Student: An arginine sits amid the helices of this site on a bacterial DUF4168 domain-containing protein, and a 63-residue minibinder lies against it.

The target is MNILKRVKALILSLIICSTAVMAQNMPMQQIAPADSVSDSELEQFVIIAQELQGIRMELDSMVVAKLEEEGMSTARFQEIMQSKQNPEGEEIELTTKEEETVANMQSFLQQASMSAQKQQMQSIQDSEMSAQRFQSIAQAMQSNKDLAMRMQTMAMEMESK

The starting binder is MNKKLKKFIINILLDLLLFLRFANGGDDDDDDDKLFSSVYDAVMDDDDFDEDIKLSALILKFI

Computed backbone of the complex, before any changes:
Amino acid sequence: MNILKRVKALILSLIICSTAVMAQNMPMQQIAPADSVSDSELEQFVIIAQELQGIRMELDSMVVAKLEEEGMSTARFQEIMQSKQNPEGEEIELTTKEEETVANMQSFLQQASMSAQKQQMQSIQDSEMSAQRFQSIAQAMQSNKDLAMRMQTMAMEMESK
Amino acid sequence: MNKKLKKFIINILLDLLLFLRFANGGDDDDDDDKLFSSVYDAVMDDDDFDEDIKLSALILKFI
């Protein structure tokens, strides 16, 4: 447990802190230079990100509501899904009702996720920012702590208005 | 790294990952899969993340 937690924290830190090593080998990737992102462009990025997050959180809420309708807790659903994605892991037994619920959730998610993803594309298409620029800035935030902090500050200031 | 910044970054990455699955039309892009696997493992293995964020990551993996 402690070793696994330390490894996982290092992985997340490496995503954020390994910029110097990976930057040497990523000249052709769509990663925006941090000094190329103006305050105006960063504001546009944060507005879009908040819209995409709203759509994703609505999808998540629909999943929770569907599980409640089916009589399954989110914790049990997570346990079942994780076991099915790791067939060499611990096998768990599902009741017939639980098997039906999982099948219903799979069908529901195919339709709901397509709707959410179309809404996200529409939000970007309605904006002044290209999808490629949005992705390049998001990836730059992953590798640049100062840019990520700048984005967070902008988002907090916009929220207080 | 502070917990609020970590949550902010993860939320943006989850938004990007949901969007990328649509933009690629469901193609198996190894770079996108590597990014998703890294984010998913970081979320699921860190007790600092709320159940809502963990559910969000699980939904993306299921899609």
């Amino acid at each position: 447990m402690n070793i696994l937690k330390r490894v996982k924290a290092l992985i997340l830190s490496l995503i954020i802190c390994s910029t110097a090593v990976m930057a040497q080998n990523m000249p052709m990737q769509q990663i925006a230079p941090a000094d190329s992102v103006s305050d105006s462009e960063l504001e546009q990025f944060v507005i879009i990100a908040q819209e995409l997050q709203g759509i994703r959180m609505e999808l998540d809420s629909m999943v929770v509501a569907k599980l409640e309708e089916e009589g399954m807790s989110t914790a049990r659903f997570q346990e079942i899904m994780q076991s099915k994605q790791n067939p060499e892991g611990e096998e768990i037994e599902l009741t017939t009702k639980e098997e039906e619920t999982v099948a219903n959730m799979q069908s529901f998610l195919q339709q709901a996720s397509m709707s959410a993803q179309k809404q996200q594309m529409q939000s970007i298409q309605d904006s002044e920012m290209s999808a490629q620029r949005f992705q390049s800035i998001a990836q730059a935030m992953q590798s640049n702590k100062d840019l990520a902090m700048r984005m967070q500050t902008m988002a907090m200031e916009m929220e207080s208005k | 790294m502070n917990k609020k910044l970590k949550k902010f970054i993860i939320n943006i990455l989850l938004d990007l990952l949901l969007f990328l699955r649509f933009a690629n039309g469901g193609d198996d892009d190894d770079d996108d899969d590597k990014l998703f696997s890294s984010v998913y493992d970081a979320v699921m293995d860190d007790d600092d993340f709320d159940e809502d964020i963990k559910l969000s990551a699980l939904i993306l993996k299921f899609i």

How does the binder meet that arginine?

Tutor: Target R56 forms a salt bridge with binder D15 and hydrogen bonds with binder N11 and S56. All structures here are predicted, and every shift in binding is computed from them, not measured. Changes are always in the binder, and the residues they touch are the target's.

Student: What does F8Y/L13F/F49L do? In helix 1, F8 lies against M141, M151, Q152 and A155, and L13 against Q142. F49, in a loop, has no steady partner.

Tutor: The modelled interaction gets weaker. Y8 loses M141, F13 keeps Q142, and L49 stays uninvolved. A hydroxyl may suit that methionine-rich patch poorly, though the changes can't be separated.

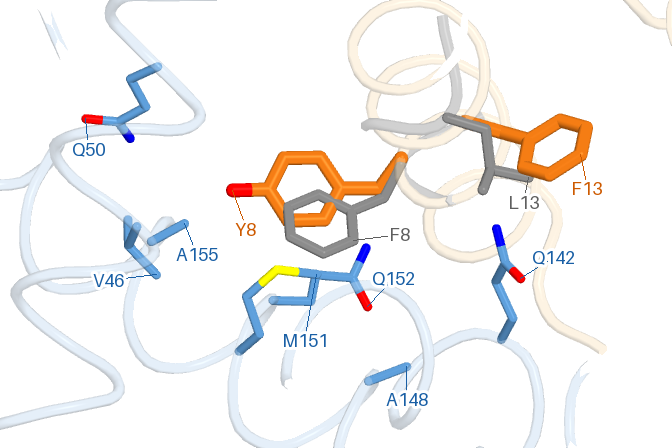
F8Y and L13F near target M151, Q152 and Q142, with old side chains gray, new ones orange and target residues blue. Dashes in these pictures mark polar contacts in a single prediction; the text follows the consensus of the predictions, so the two can differ.

Student: And L18A/L20F? Also in helix 1, L18 packs against R56, L59 and Q120, and L20 against Q135.

Tutor: This is expected to be a much weaker binder. No reliable pose emerges, so there are no new contacts to read. Alanine may leave a hollow, or phenylalanine may crowd its neighbours.

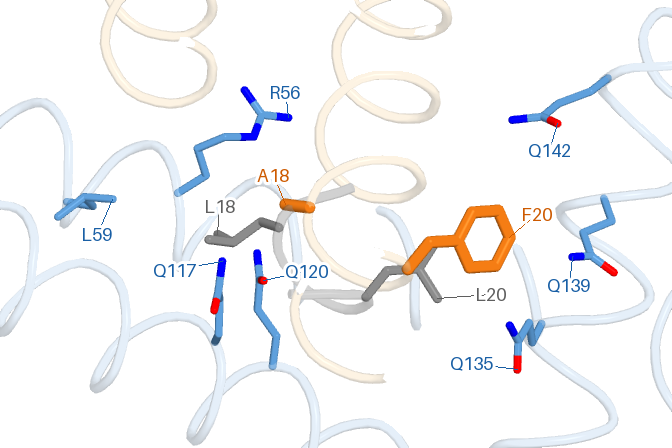
L18A and L20F with target R56, L59, Q120 and Q135.

Student: What about L5A/L58M/K61N? L5 covers A148, M149 and Q152. In helix 3, L58 meets Q78 and M81, and K61 meets Q85.

Tutor: The modelled interaction weakens. A5 only grazes Q152 and M58 loses M81, although N61 hydrogen-bonds to Q85. The lost nonpolar packing probably outweighs that bond.

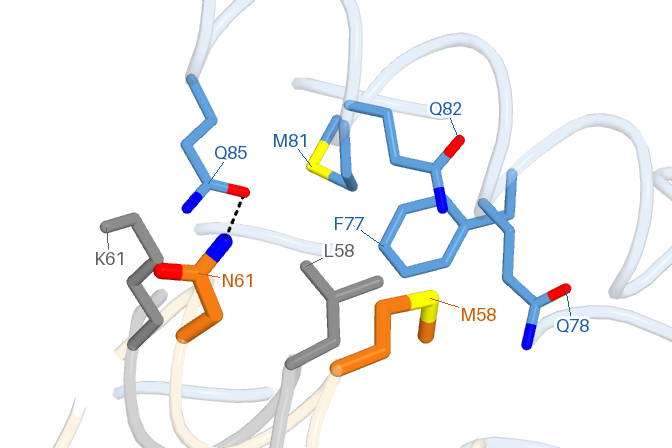
L58M and K61N beside target Q78, M81 and Q85.

Student: How does I9V/F19Y fare? I9 touches A148. F19 rests on Q120, M121, I124 and A131, with a backbone hydrogen bond to Q120.

Tutor: It is expected to be a stronger binder and becomes the running best. V9 now touches M141, while Y19 keeps all but A131. Binder L16 gains A138, and binder L18 a backbone hydrogen bond to Q117. Helix 1 may settle in better, through either change.

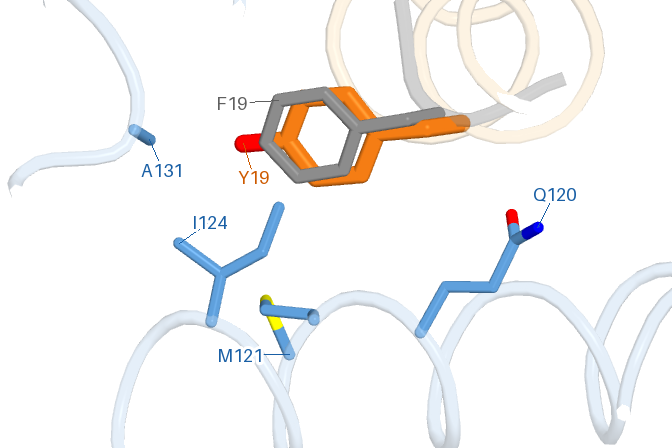
F19Y among target Q120, M121, I124 and A131.

Student: On that background, what of D29N/K61Y? D29, in a loop, brushes the target's K5, and K61 lies on Q85.

Tutor: The modelled interaction stays about level, so neither is kept. N29 has no steady partner. Y61 and binder Y40 both pack against Q85, but binder F62 loses F77 and M105, so gains and losses may cancel.

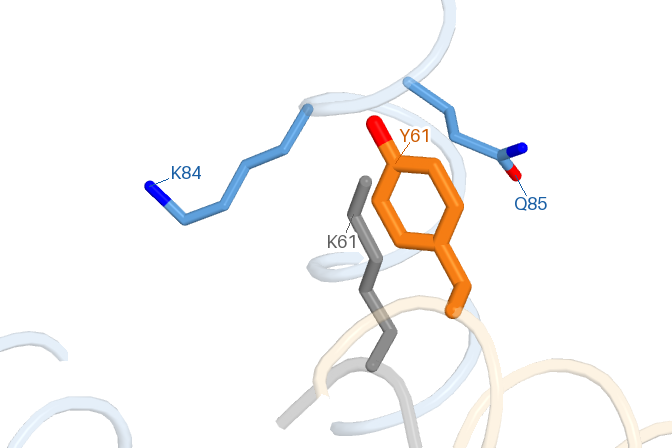
K61Y beside target K84 and Q85.

Student: And F8W/L16K/D27S? F8 has its methionine-rich patch, L16 touches Q135 and A138, and loop residue D27 meets target K5 through packing and a backbone hydrogen bond.

Tutor: A weaker binder is expected, and the pose shifts. W8 trades M141 and Q152 for Q50, K16 only skims Q139 and Q142, and S27 loses its hold. A bulky ring and a charge replacing packed leucine could each unsettle helix 1.

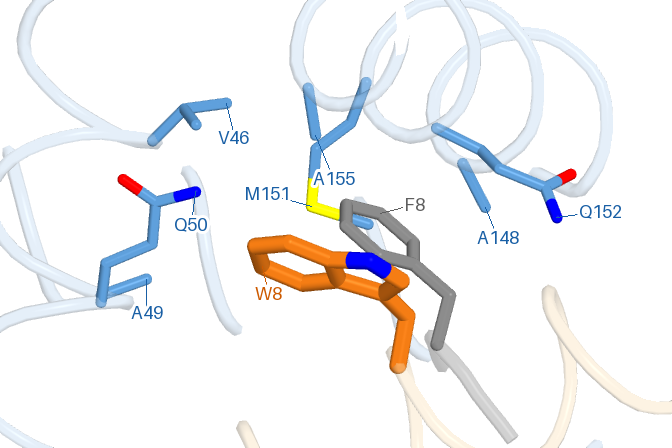
F8W near target Q50, M151 and A155.

Student: What happens with D29N/D32V/K61Y? We've met the other two positions, and D32, in helix 2, has no steady contact.

Tutor: The modelled interaction gets stronger, and all three enter the running best. V32 and binder D31 pack against M28 in a target loop, N29 brushes P27 and M28, and Y61 keeps Q85. Since D29N/K61Y alone is neutral, D32V makes the difference here, probably by offering methionine a nonpolar partner.

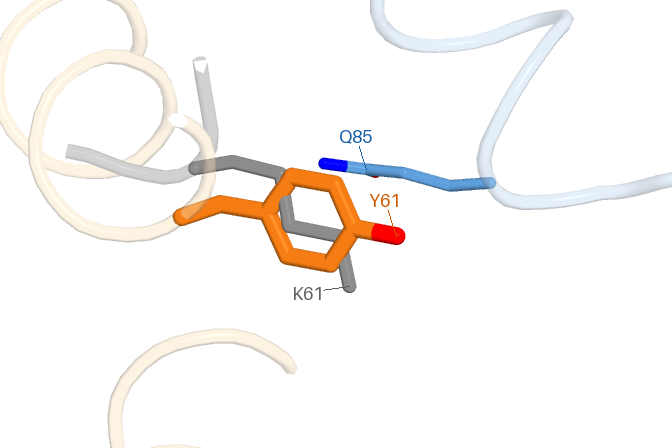
K61Y against target Q85.

Student: What about Y19L/I59M? Y19 lies on Q120, M121 and I124, and I59, in helix 3, on D60 and V63.

Tutor: This design is expected to be a weaker binder. Both new residues keep those partners, and M59 adds L109, but binder F22 loses M121. The contacts explain little, though leucine may fill the space less well than a ring.

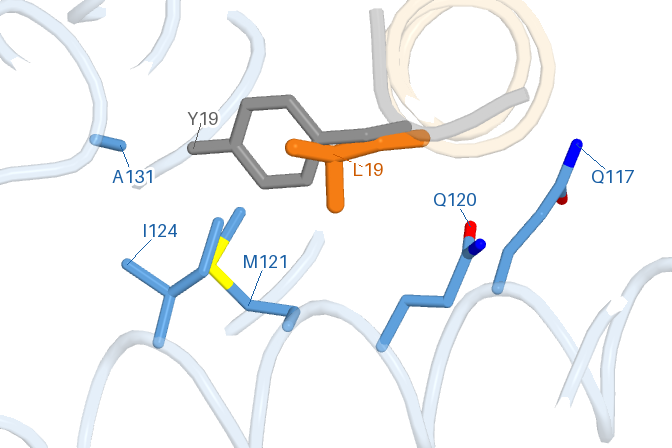
Y19L with target Q120, M121 and I124.

Student: And F8M/N11G/F22Y? Besides F8's patch, this involves N11, which touches Q53 and hydrogen-bonds to R56, and F22, which lies along Q117, K118 and M121.

Tutor: The modelled interaction hardly moves, and the running best stands. M8 keeps M151 and Q152, G11 only the backbone bond to R56, and Y22 loses K118. Binder I12 swaps M141 for A49 and M151, which may compensate.

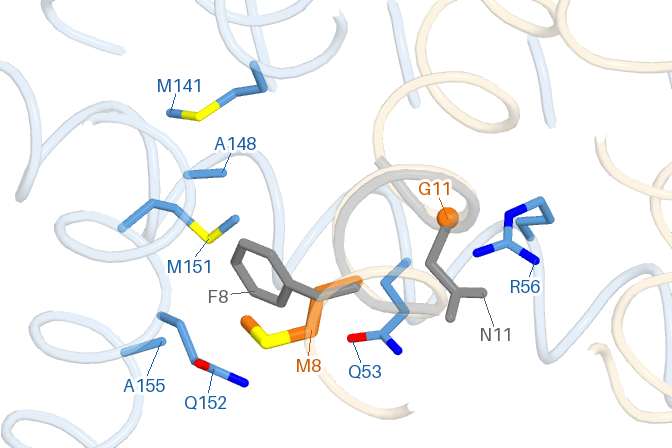
F8M and N11G near target M151, Q152, Q53 and R56.

Student: How about N11W/L18H/L58Y? N11 and L18 both meet R56, with L18 also on L59, Q117 and Q120. L58 now touches Q78 and Q82.

Tutor: The modelled interaction gets far weaker. W11 touches R56 without hydrogen bonds. H18 leaves R56 and L59, touching A116, Q117 and Q120 and hydrogen-bonding to the last. Y58 keeps its partners. Disturbed packing around the arginine is a likely cause, and both designs that replace L18 fare badly, though neither isolates it.

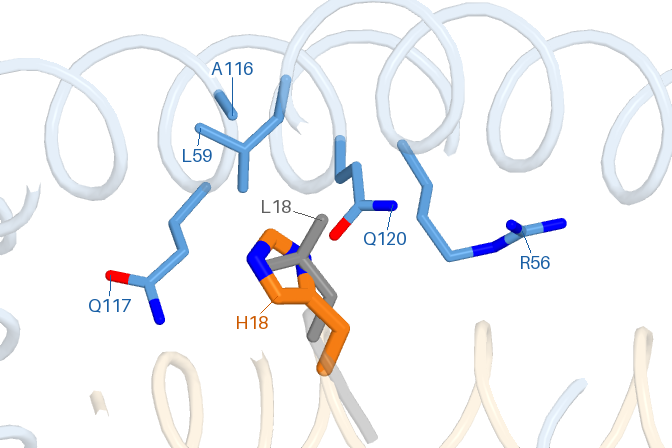
L18H with target R56, L59, A116, Q117 and Q120.

Student: What does L55F/Y61I/I63L do? In helix 3, L55 touches Q78 and Y61 touches Q85, while I63, at the chain's end, meets S113.

Tutor: It is expected to be a weaker binder. Yet F55 adds V63, V64 and L67, L63 adds L109, and I61 keeps Q85. Binder Y40 loses its hydrogen bond to Q85, which may matter, but the contacts don't fully explain this.

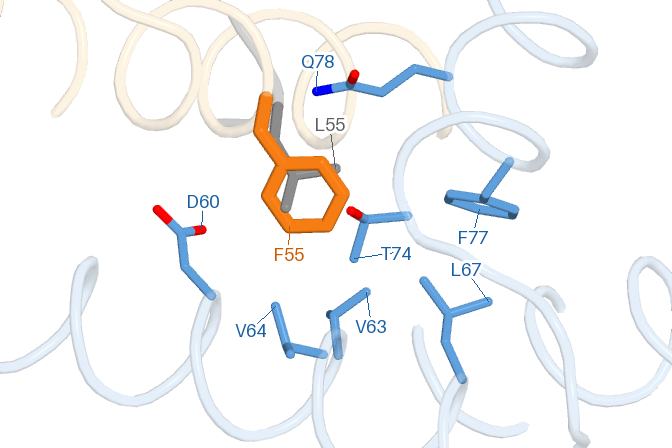
L55F near target V63, V64, L67 and Q78.

Student: And L13I/N29W/D31M? L13 sits against Q142, N29 brushes P27 and M28, and D31 packs against M28.

Tutor: The pose shifts and the modelled interaction weakens. I13 keeps Q142, W29 finds no steady partner, and M31 moves to target L12. Binder F8 loses M141 and binder I12 loses A138, so the shift may loosen helix 1.

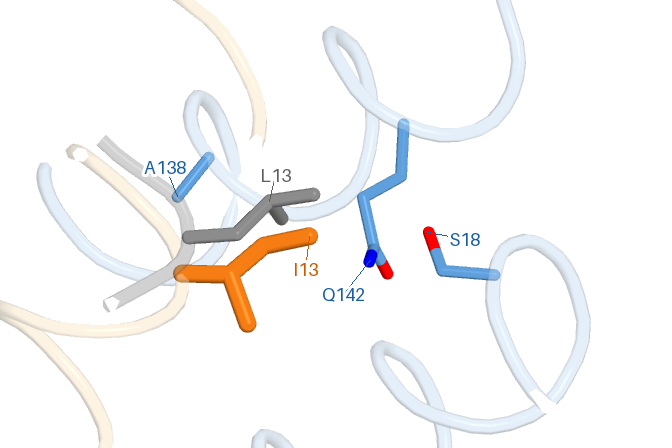
L13I beside target A138 and Q142.

Student: What about L5A/L20K? L5 covers A148, M149 and Q152, while L20 now only grazes M28 and Q135.

Tutor: Expect a weaker binder. K20 gains a hydrogen bond to Q135, but A5 hardly reaches M149 and Q152, and binder K4 loses its backbone bond to Q152. Both designs with L5A lose ground, suggesting that alanine is too short.

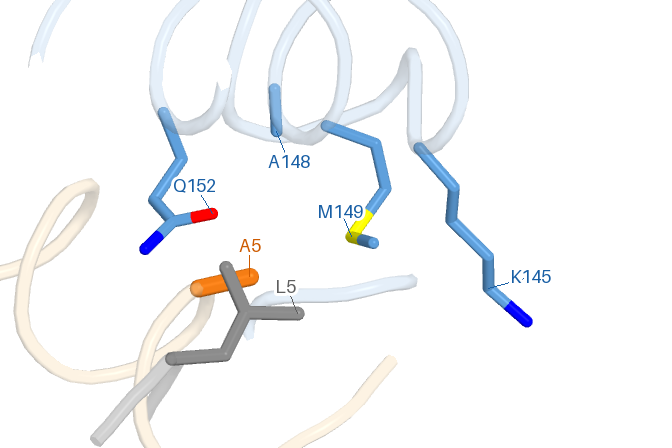
L5A facing target A148, M149 and Q152.

Student: How does N2S/F8M/N24Y/L58I fare? N2 and N24, at either end of helix 1, have no steady partners. F8 sits in its patch, and L58 on Q78 and Q82.

Tutor: The modelled interaction strengthens, so all four join the running best. S2 stays free, Y24 grazes Q135, and I58 adds M81. M8 keeps M151 and Q152, while binder I12 moves from M141 to M151 and binder I59 gains L109. Better nonpolar fit is plausible, but no single change can take the credit.

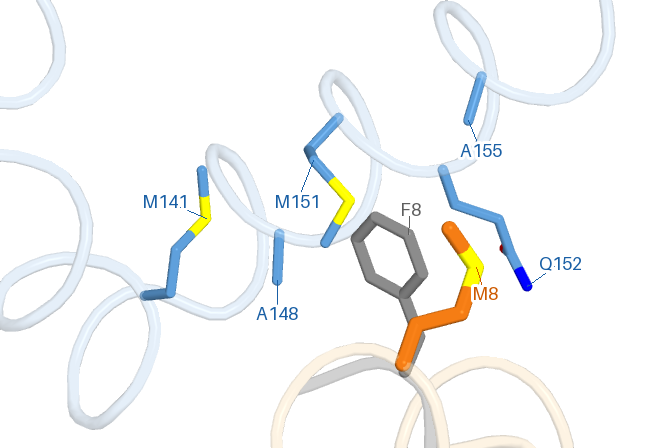
F8M near target M141, M151 and Q152.

Student: And L5F/Y24L/E51D? L5 still covers its patch, Y24 grazes Q135, and E51, in helix 3, has a backbone hydrogen bond with Q78.

Tutor: This is expected to be a far weaker binder. F5 keeps the same partners, L24 brushes M28, and D51 loses the bond. Binder V9 loses M141, and binder S38 its hydrogen bond to Q142. The ring might displace helix 1, but the size of the drop is hard to explain.

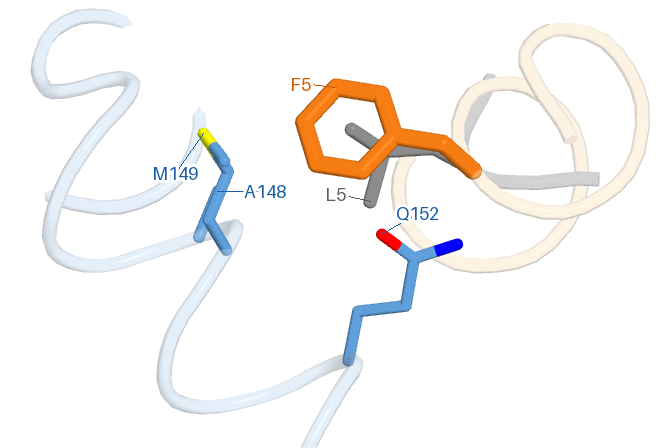
L5F against target A148, M149 and Q152.

Student: What of R21K/A23V/K54R? In helix 1, R21 just reaches Q117 and A23 has no steady partner. K54, in helix 3, just reaches Q78.

Tutor: The modelled interaction gets stronger, and all three are kept. K21 and R54 make the same faint contacts and V23 still has none, so the contacts offer no explanation.

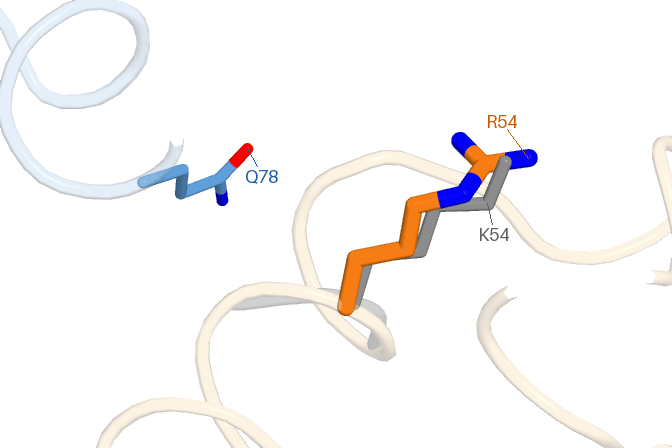
K54R beside target Q78.

Student: Which design is best overall?

Tutor: That one, which is expected to be a far stronger binder than the start. It carries I9V/F19Y, D29N/D32V/K61Y, N2S/F8M/N24Y/L58I and R21K/A23V/K54R.

Its sequence is MSKKLKKMVINILLDLLLYLKFVYGGDDNDDVDKLFSSVYDAVMDDDDFDEDIRLSAIILYFI

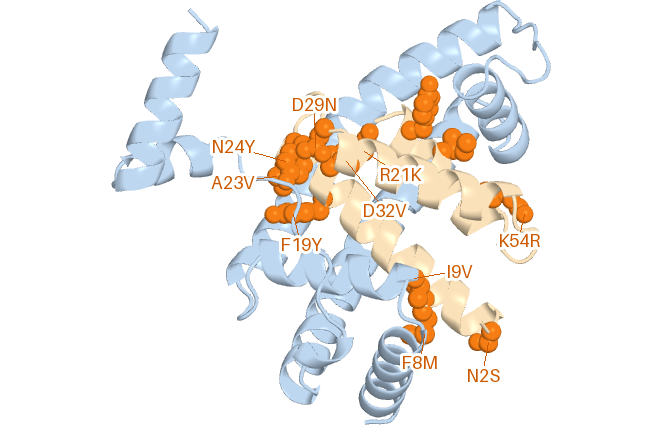
The final complex, with the target pale blue, the binder pale orange and side chains that differ from the start as orange spheres.

Student: So what does this target want from a binder?

Tutor: The predictions favor a largely nonpolar helix 1, with binder D15 pairing with target R56 and binder L18 packed beside it. Along that helix they favor leucine at 5, methionine at 8, nonpolar residues at 12 and 16, and a ring at 19 against target M121 and I124. In helix 3, binder I58, I59 and F62 cover target M81, V63 and L109, and Y61 meets Q85. The best-isolated gain is valine at binder 32 against target M28.

The predictions disfavor designs with alanine or phenylalanine at binder 5, tyrosine or tryptophan at 8, lysine at 16, or alanine or histidine at 18. Each comes alongside other changes, so treat these as cautions rather than rules.